# Editing an antibody Fv against a Corynebacterium DUF1990 domain-containing protein

Target, the DUF1990 domain-containing protein: MKTSPLSYPESLHGTSEDLLIGNAKASKGWQITDRKLVLGYGEECFQNAVQQLFSWEAHQHAGITVTESDSIVELKFWSIRSYCRVLKSHQGSRRAILIYGTLEKHVERGEEAFEITMADNDQVTAHIVAFSKPAKWWAKLANPVVRLVQLRITDKYLEGLKP

Starting Fv, numbered sequentially along each chain: VH: QVQLVQSGAEVKKPGASVKVSCKAFGYTFTGYAIHWVRQAPGQGLEWVGWINSYSGKTNYAQKFQGRVTMTRDTSISTAYMELSRLRSDDTAVYYCAREDSPTFPLPIWGQGTMVTVSS VL: DIQMTQSPSSVSASVGDRVTIACRASESIFKSLNWYQQRPGKAPQLLIYAASTLHSGVPSRFSGSGSGTDFTLTINSLQPEDFATYYCQQSNRIRYTFGGGTKLEIK

Modelled complex:
Amino acid sequence: MKTSPLSYPESLHGTSEDLLIGNAKASKGWQITDRKLVLGYGEECFQNAVQQLFSWEAHQHAGITVTESDSIVELKFWSIRSYCRVLKSHQGSRRAILIYGTLEKHVERGEEAFEITMADNDQVTAHIVAFSKPAKWWAKLANPVVRLVQLRITDKYLEGLKP
Amino acid sequence: QVQLVQSGAEVKKPGASVKVSCKAFGYTFTGYAIHWVRQAPGQGLEWVGWINSYSGKTNYAQKFQGRVTMTRDTSISTAYMELSRLRSDDTAVYYCAREDSPTFPLPIWGQGTMVTVSS
Amino acid sequence: DIQMTQSPSSVSASVGDRVTIACRASESIFKSLNWYQQRPGKAPQLLIYAASTLHSGVPSRFSGSGSGTDFTLTINSLQPEDFATYYCQQSNRIRYTFGGGTKLEIK
């Protein structure tokens, strides 16, 4: 299970980063989440956001409990569990990036990218991009509600990255 | 001009420690992390570790965990790598290199410091 | 840690030849692959980053391609200064890893 292939097409693996930088268009039939927030200015703001992201505190702020083992993470929201593989994880000096994709077809399948950047003027920005598609038959039926929850969770991630 | 200048060659006996310095010029030192990479004679490149120049946070290759300490002094724009309990197979050229964003390559390298460990 | 495998370990070629060097990652690193050139007695120099982007000042005879696990460095029309050792390196994770190197020798 945890060594399973990603639950979405191989042609899309890692493409959430291309969406972040504006080099790609949304694939047909996939929902796109794209949210940006200026967190503040300066190195302390940047390092705090990176700490909150990579300690999973931003996820916990959004009501998601994370259990990590190697490159596999379990994301628990209420009674719903989602297993993901970390695809990219780098904490650079002026850019940090975290990307994970779903291993199983739970409520949703897809990929999510979290980016924190500090520009030359020291402005610190969080940017979250995800593509997703309903994976369970009832999620397909309840998709408008699931979608609203996704967007609310994304806004909560951003809120949890603020100083 | 952006450059990294390292301390001179060292000859050490097994069991000793060595501390290599890497001084940065031409850029804001705390804005870019420093990586340490070594190369034994006739061998390939081996990543040793990384230090955040601002916070001092480090990450070391598992092989060196417990024997390497990376530090920096932001007042003189200098990073340090100290390797303890030296063995003959630690004989290598030790490089510092500066990472860049957004894709994290190592475009700026120091000239290298030869550390020779011999009895 | 992500293992990087380069092939061949050495190659002999003549000035004007086209040379291709392969690099394979043990897991997908997407486009987070960098290429370095190292001349004898010198520090490594960045050639290509993000799999295919030439670093400033690098001659256009160098090119990189690939994504995921399989990557290629190509040198068109070899010049005398190109006889060196080439390394691939992944930056998908904070713990960088290098390929074993490919020594390009004059035939």
């Amino acid at each position: 299970m945890k060594t399973s292939p990603l639950s979405y097409p191989e042609s899309l693996h890692g493409t959430s980063e291309d969406l972040l930088i504006g080099n790609a268009k949304a694939s047909k039939g996939w929902q796109i989440t794209d949210r940006k927030l200026v967190l503040g200015y300066g190195e302390e703001c940047f390092q705090n956001a990176v700490q909150q992201l990579f300690s999973w505190e931003a996820h916990q702020h959004a009501g998601i409990t994370v259990t990590e083992s190697d490159s596999i993470v379990e994301l628990k929201f209420w009674s719903i569990r989602s297993y993901c593989r970390v695809l990219k994880s780098h904490q650079g000096s002026r850019r940090a990036i975290l990307i994970y994709g779903t291993l199983e077809k739970h409520v949703e399948r897809g990929e999510e990218a979290f980016e924190i950047t500090m520009a030359d003027n020291d402005q610190v920005t969080a940017h979250i991009v995800a593509f997703s598609k309903p994976a369970k038959w009832w999620a397909k039926l309840a998709n408008p509600v699931v979608r609203l929850v996704q967007l609310r969770i994304t806004d909560k991630y951003l809120e949890g990255l603020k100083p | 001009q952006v450059q990294l200048v390292q301390s001179g060659a060292e000859v050490k006996k097994p069991g000793a420690s060595v501390k290599v310095s890497c001084k940065a010029f031409g850029y804001t030192f705390t804005g870019y992390a420093i990586h340490w990479v070594r190369q034994a004679p006739g061998q390939g490149l081996e990543w040793v570790g990384w230090i955040n120049s601002y916070s001092g946070k480090t990450n070391y290759a598992q092989k060196f965990q417990g024997r390497v300490t990376m530090t920096r002094d932001t007042s003189i724009s200098t990073a340090y790598m100290e390797l303890s309990r030296l063995r003959s197979d630690d004989t290598a050229v030790y490089y510092c290199a500066r990472e860049d964003s957004p894709t994290f390559p190592l475009p700026i390298w120091g000239q290298g410091t030869m550390v020779t460990v011999s009895s | 840690d992500i293992q990087m495998t380069q092939s061949p370990s050495s190659v002999s070629a003549s000035v004007g030849d086209r040379v291709t060097i392969a690099c394979r990652a043990s897991e997908s690193i997407f486009k987070s692959l960098n290429w370095y050139q190292q001349r004898p007695g010198k520090a490594p120099q960045l050639l290509i980053y993000a799999a295919s982007t030439l670093h400033s000042g690098v001659p256009s005879r160098f090119s990189g391609s690939g994504s995921g696990t399989d990557f290629t460095l190509t040198i068109n029309s070899l010049q005398p200064e190109d006889f060196a050792t080439y390394y691939c390196q992944q930056s998908n994770r904070i713990r960088y890893t290098f390929g074993g190197g490919t020594k390009l020798e004059i035939k």

All structures and binding changes here were computed rather than measured, and reflect how a predictive model judged each variant's interface.

Step 1. The verdict on H:F104L + L:N92G was a large predicted loss (H: and L: mark the binder's heavy and light chains; unprefixed residues are the target's). H:Phe104 had rested against His90, Gly92, Arg95 and Ile97, while L:Asn92 had lain against Lys88 and hydrogen-bonded to the backbones of Leu87 and Ser89. The variant could not be placed reliably, and neither edit could be blamed alone.

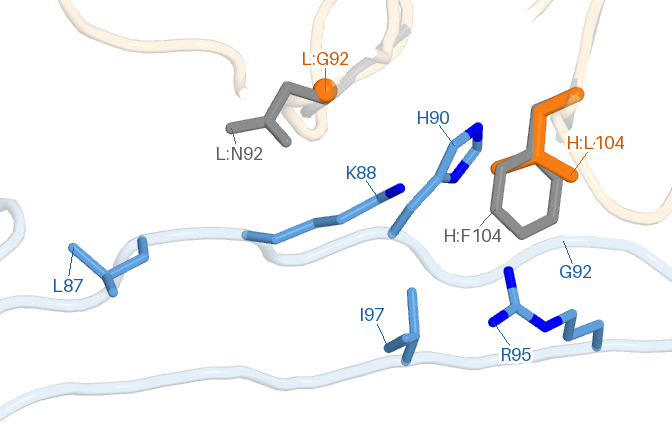
H:F104L + L:N92G overlaid on the earlier pose, with old side chains gray, new ones orange and target residues, including Lys88 and His90, blue. The close-ups each come from a single predicted structure, whose polar contacts are dashed; the discussion ignores those that don't recur across predictions.

Step 2. Once H:S53A + H:P102Y was introduced, predicted binding stayed about the same, and the baseline stood. Position H:53 made no stable contact either way. H:Tyr102 kept proline's backbone hydrogen bond to Arg95 and also reached Arg94 and the Met118 backbone. H:Ser101 gained contacts while L:Ile94 left His90, with no net benefit.

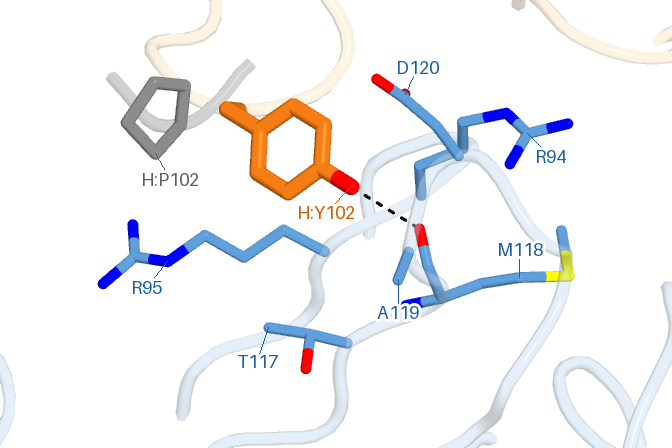
H:P102Y beside target Arg94, Arg95 and Met118.

Step 3. In the model, H:N52D + L:N92T seemed strongly unfavorable to binding. No trustworthy pose emerged. H:Asn52 had only grazed Gln47, making the well-connected L:Asn92 the likelier source of the loss, although the new charge at H:52 may have contributed.

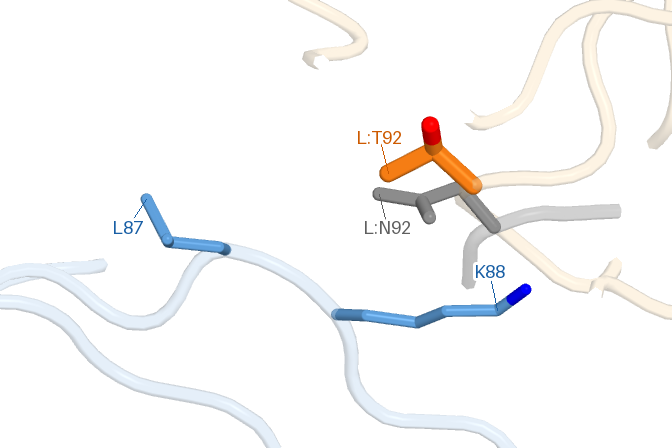
L:N92T beside target Leu87 and Lys88.

Step 4. H:S101D was predicted to leave the Fv less able to bind. The CDR-H3 serine had only brushed Arg94 and Arg95, whereas aspartate lay against Ser93 through Arg95 and hydrogen-bonded to the Ser93 and Arg94 backbones. These added contacts did not explain the loss; the cost of stripping water from a carboxylate might.

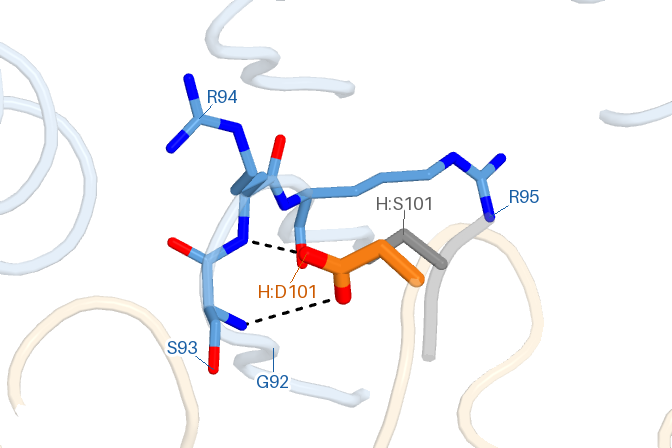
H:S101D beside target Ser93, Arg94 and Arg95.

Step 5. The L:N92G + L:R93K variant was expected to bind far less tightly than the baseline. The original CDR-L3 pair had held the target strand from Val86 to Ser89, with L:Arg93 bonding to the Val86 backbone. As with the earlier replacements of L:Asn92, the model found no dependable pose.

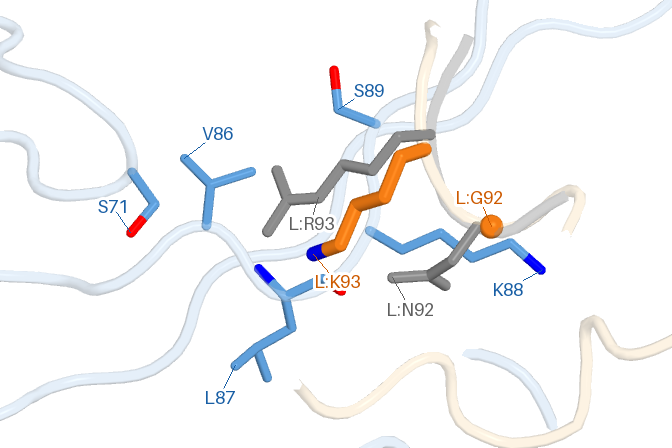
L:N92G + L:R93K overlaid on the earlier pose, beside target Val86 through Ser89.

Step 6. H:T30K + L:R93M came out as a predicted gain and became the baseline. Position H:30 only skimmed Glu43 before and after. L:Met93 gave up arginine's hydrogen bond but lay along Val86, Leu87, Lys88 and Ser89. A flexible, nonpolar side chain may have suited that strand, though neither edit was tested alone.

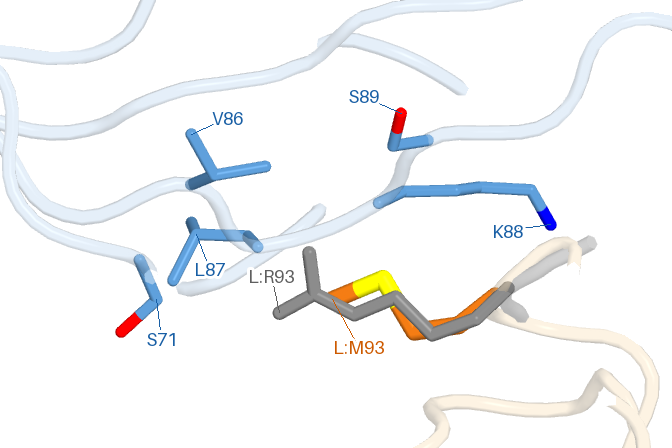
L:R93M beside target Val86 through Ser89.

Step 7. With H:E99D + L:I94R in place, the modelled interaction weakened. H:Asp99 hydrogen-bonded to Ser93, where glutamate had made only glancing contact in this baseline. L:Arg94 kept the backbone pairing with Ser89 but lost isoleucine's packing against His90. That loss, or the shorter acid at H:99, could have been responsible.

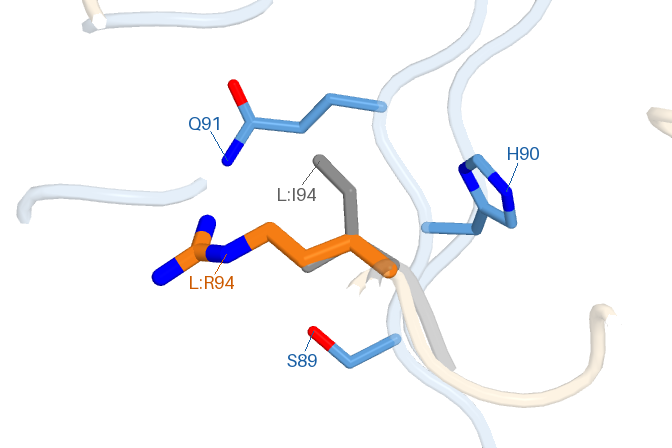
L:I94R beside target Ser89, His90 and Gln91.

Step 8. H:K30L + H:Y54T appeared unfavorable to predicted binding. H:Leu30 made no lasting contact. In CDR-H2, H:Tyr54 had covered Glu43 and Gln47 on the target helix, but threonine reached only Glu43. H:Ser55 picked up Gln47, while H:Asn52 lost a hydrogen bond to it and H:Phe104 left Ile97. Losing the broad aromatic ring was a plausible cause.

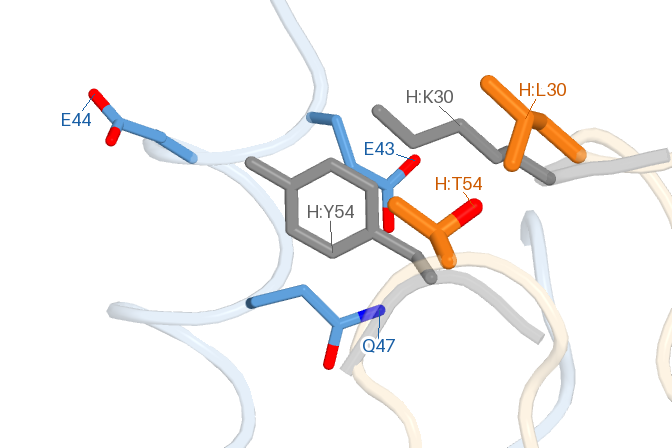
H:K30L + H:Y54T beside target Glu43, Glu44 and Gln47.

Step 9. L:I94Q was predicted to leave the Fv better able to bind, and was carried forward. Glutamine preserved the Ser89 backbone pairing and His90 packing, then extended to Gln91 and hydrogen-bonded to its backbone. H:Glu99 also settled against His90. A neutral amide apparently suited this strand, offering both packing surface and a polar tip.

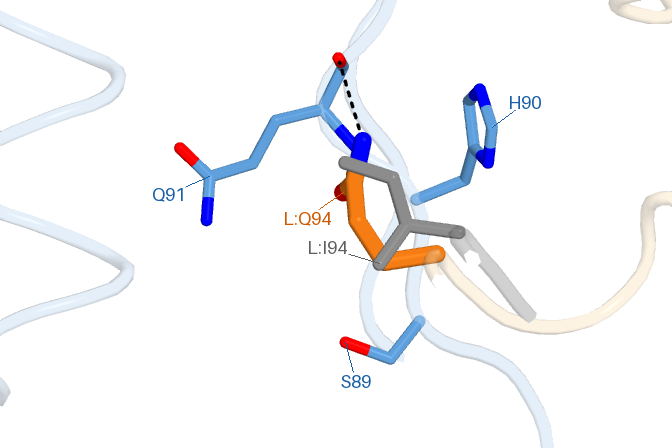
L:I94Q beside target Ser89, His90 and Gln91.

Step 10. The L:F30V + L:S32T variant was expected to bind less tightly than the baseline. In CDR-L1, L:Thr32 retained serine's hydrogen bond to Lys88, but L:Val30 touched only Gly14, where phenylalanine had also covered His13 and Leu87. Heavy-chain hydrogen bonds to Gln47, Ser93 and Arg94 disappeared too. Valine was probably too small for the patch.

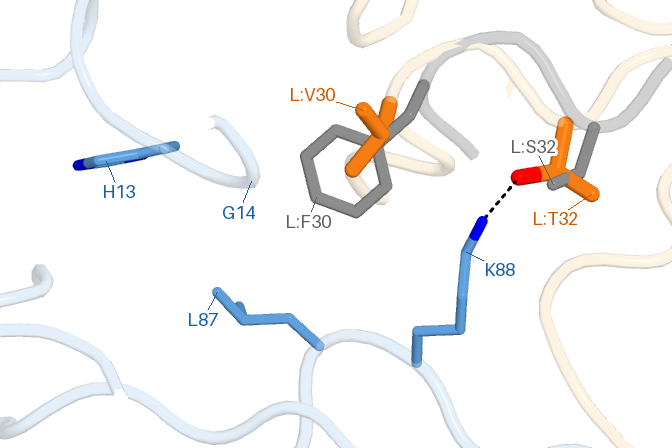
L:F30V + L:S32T beside target His13, Gly14, Leu87 and Lys88.

Step 11. For H:P102Y + L:M93R, the computed verdict was roughly neutral, and the baseline was kept. Tyrosine again reached Arg94 and Met118, but lost the backbone bond to Arg95. Arginine traded methionine's extended packing for the Val86 hydrogen bond, while H:Ser101 gained backbone bonds and H:Glu99 left His90. Either these changes offset each other, or methionine mattered less than step 6 suggested.

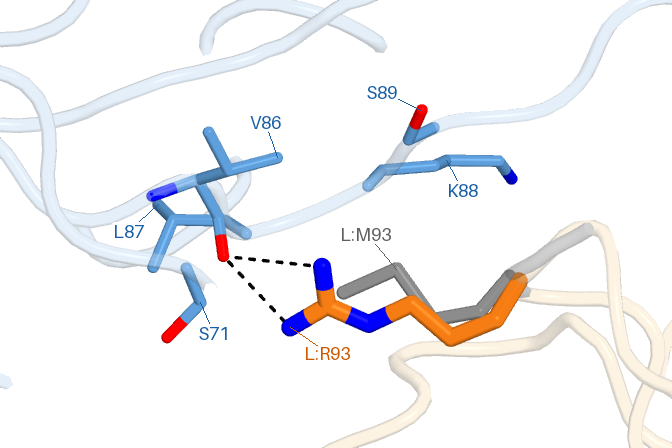
L:M93R beside target Val86 through Ser89.

Step 12. Once L:N92D was introduced, the predicted interaction weakened sharply. Aspartate kept the Lys88 packing and Ser89 backbone pairing but lost the hydrogen bond to the Leu87 backbone. Asparagine's amide can donate to a carbonyl, whereas the similarly shaped carboxylate cannot and may be repelled. This lone edit pointed to L:Asn92 as a likely cause of the earlier large losses.

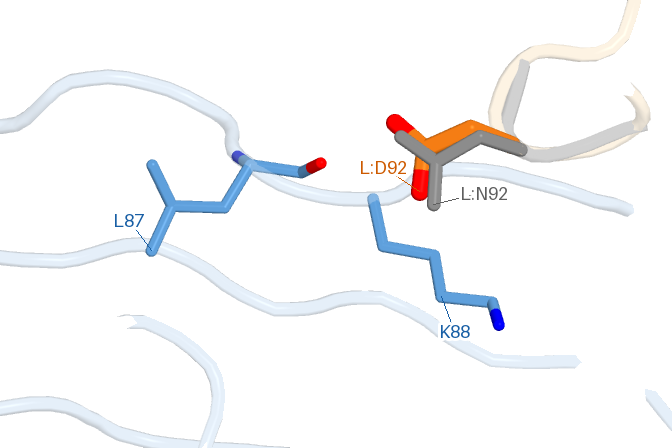
L:N92D beside target Leu87 and Lys88.

Step 13. In the model, H:A33N + H:S101P seemed favorable to binding, and the pair joined the baseline. H:Asn33 kept alanine's backbone bond to Ser93, while adding contact with Gly92 and a hydrogen bond to the Gln91 backbone, which L:Gln94 relinquished. H:Pro101 exchanged serine's Arg94 contacts for packing against Ser93, perhaps also stiffening CDR-H3. H:Trp50, H:Ser55 and H:Glu99 gained contacts as well, and the credit could not be divided between the edits.

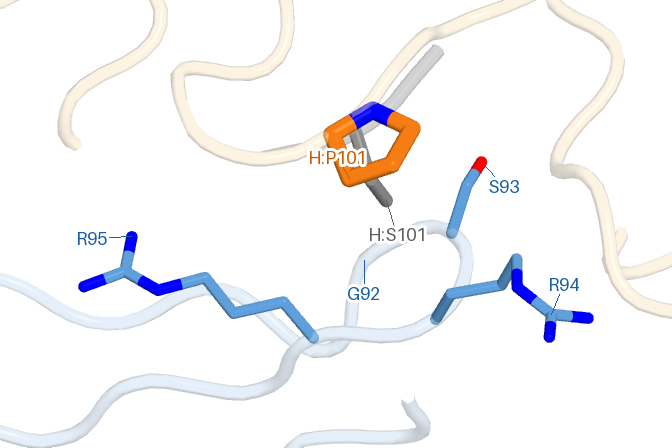
H:S101P beside target Gly92 through Arg95.

Step 14. H:G31N + H:F104I was predicted to leave the Fv less able to bind. Position H:31 stayed at the fringe, but H:Ile104 held none of phenylalanine's contacts with His90, Gly92, Arg95 and Ile97. Nearby packing shifted, with H:Trp50 leaving His90. The shorter, branched side chain probably could not replace the flat ring.

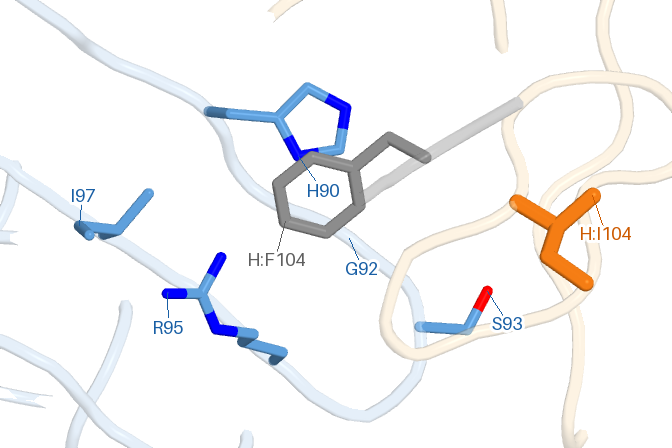
H:F104I beside target His90, Gly92, Arg95 and Ile97.

Step 15. The H:F104I + L:N92V variant was expected to bind less tightly than the baseline. Isoleucine again lost the ring's contacts, and valine, lacking a side-chain donor, lost the Leu87 bond while keeping Lys88 and Ser89. The contacts did not explain why the drop was milder than with other replacements of L:Asn92.

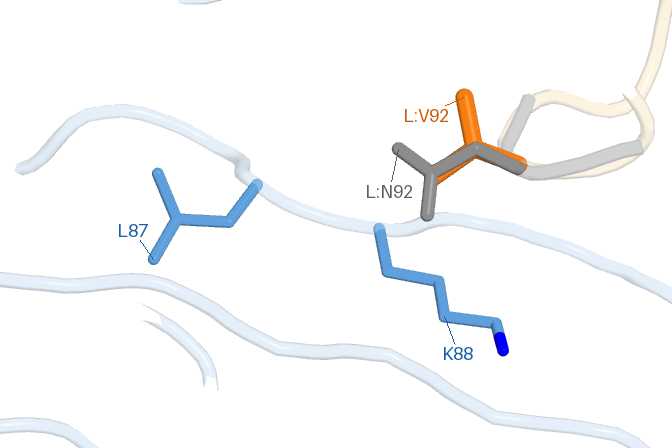
L:N92V beside target Leu87 and Lys88.

The best design was that of step 13, carrying H:T30K + H:A33N + H:S101P + L:R93M + L:I94Q. Its interface was modelled with confidence, and its predicted binding was far better than the start's.

Final Fv: VH: QVQLVQSGAEVKKPGASVKVSCKAFGYTFKGYNIHWVRQAPGQGLEWVGWINSYSGKTNYAQKFQGRVTMTRDTSISTAYMELSRLRSDDTAVYYCAREDPPTFPLPIWGQGTMVTVSS VL: DIQMTQSPSSVSASVGDRVTIACRASESIFKSLNWYQQRPGKAPQLLIYAASTLHSGVPSRFSGSGSGTDFTLTINSLQPEDFATYYCQQSNMQRYTFGGGTKLEIK

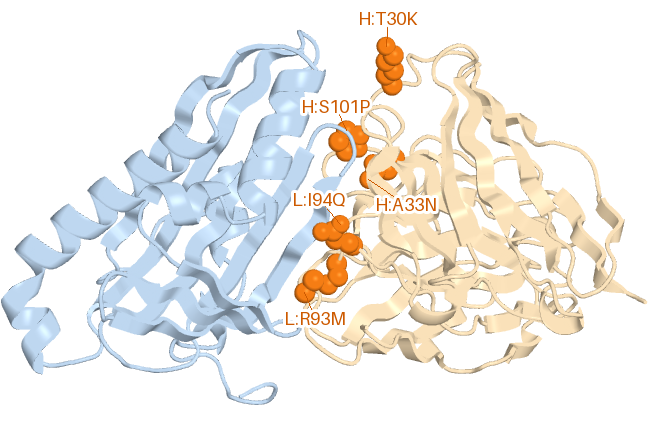
The final complex, with the target pale blue, the binder pale orange and side chains that differ from the start as orange spheres.

Overall, the predictions favored a binder that followed the target from Val86 to Arg95 and satisfied its backbone with neutral amides. The clearest requirement was asparagine at L:92, and glutamine at L:94 helped on its own. Paired edits suggested keeping aromatic rings at H:104 against His90 and Ile97, at H:54 on the helix, and at L:30 against His13 and Leu87. H:Asn33, H:Pro101, L:Met93 and the peripheral H:Lys30 were favored only as members of pairs. The things to avoid were aspartate at L:92 or H:101, smaller side chains in place of those rings, and assuming that extra contacts, like those of H:Tyr102, meant tighter predicted binding.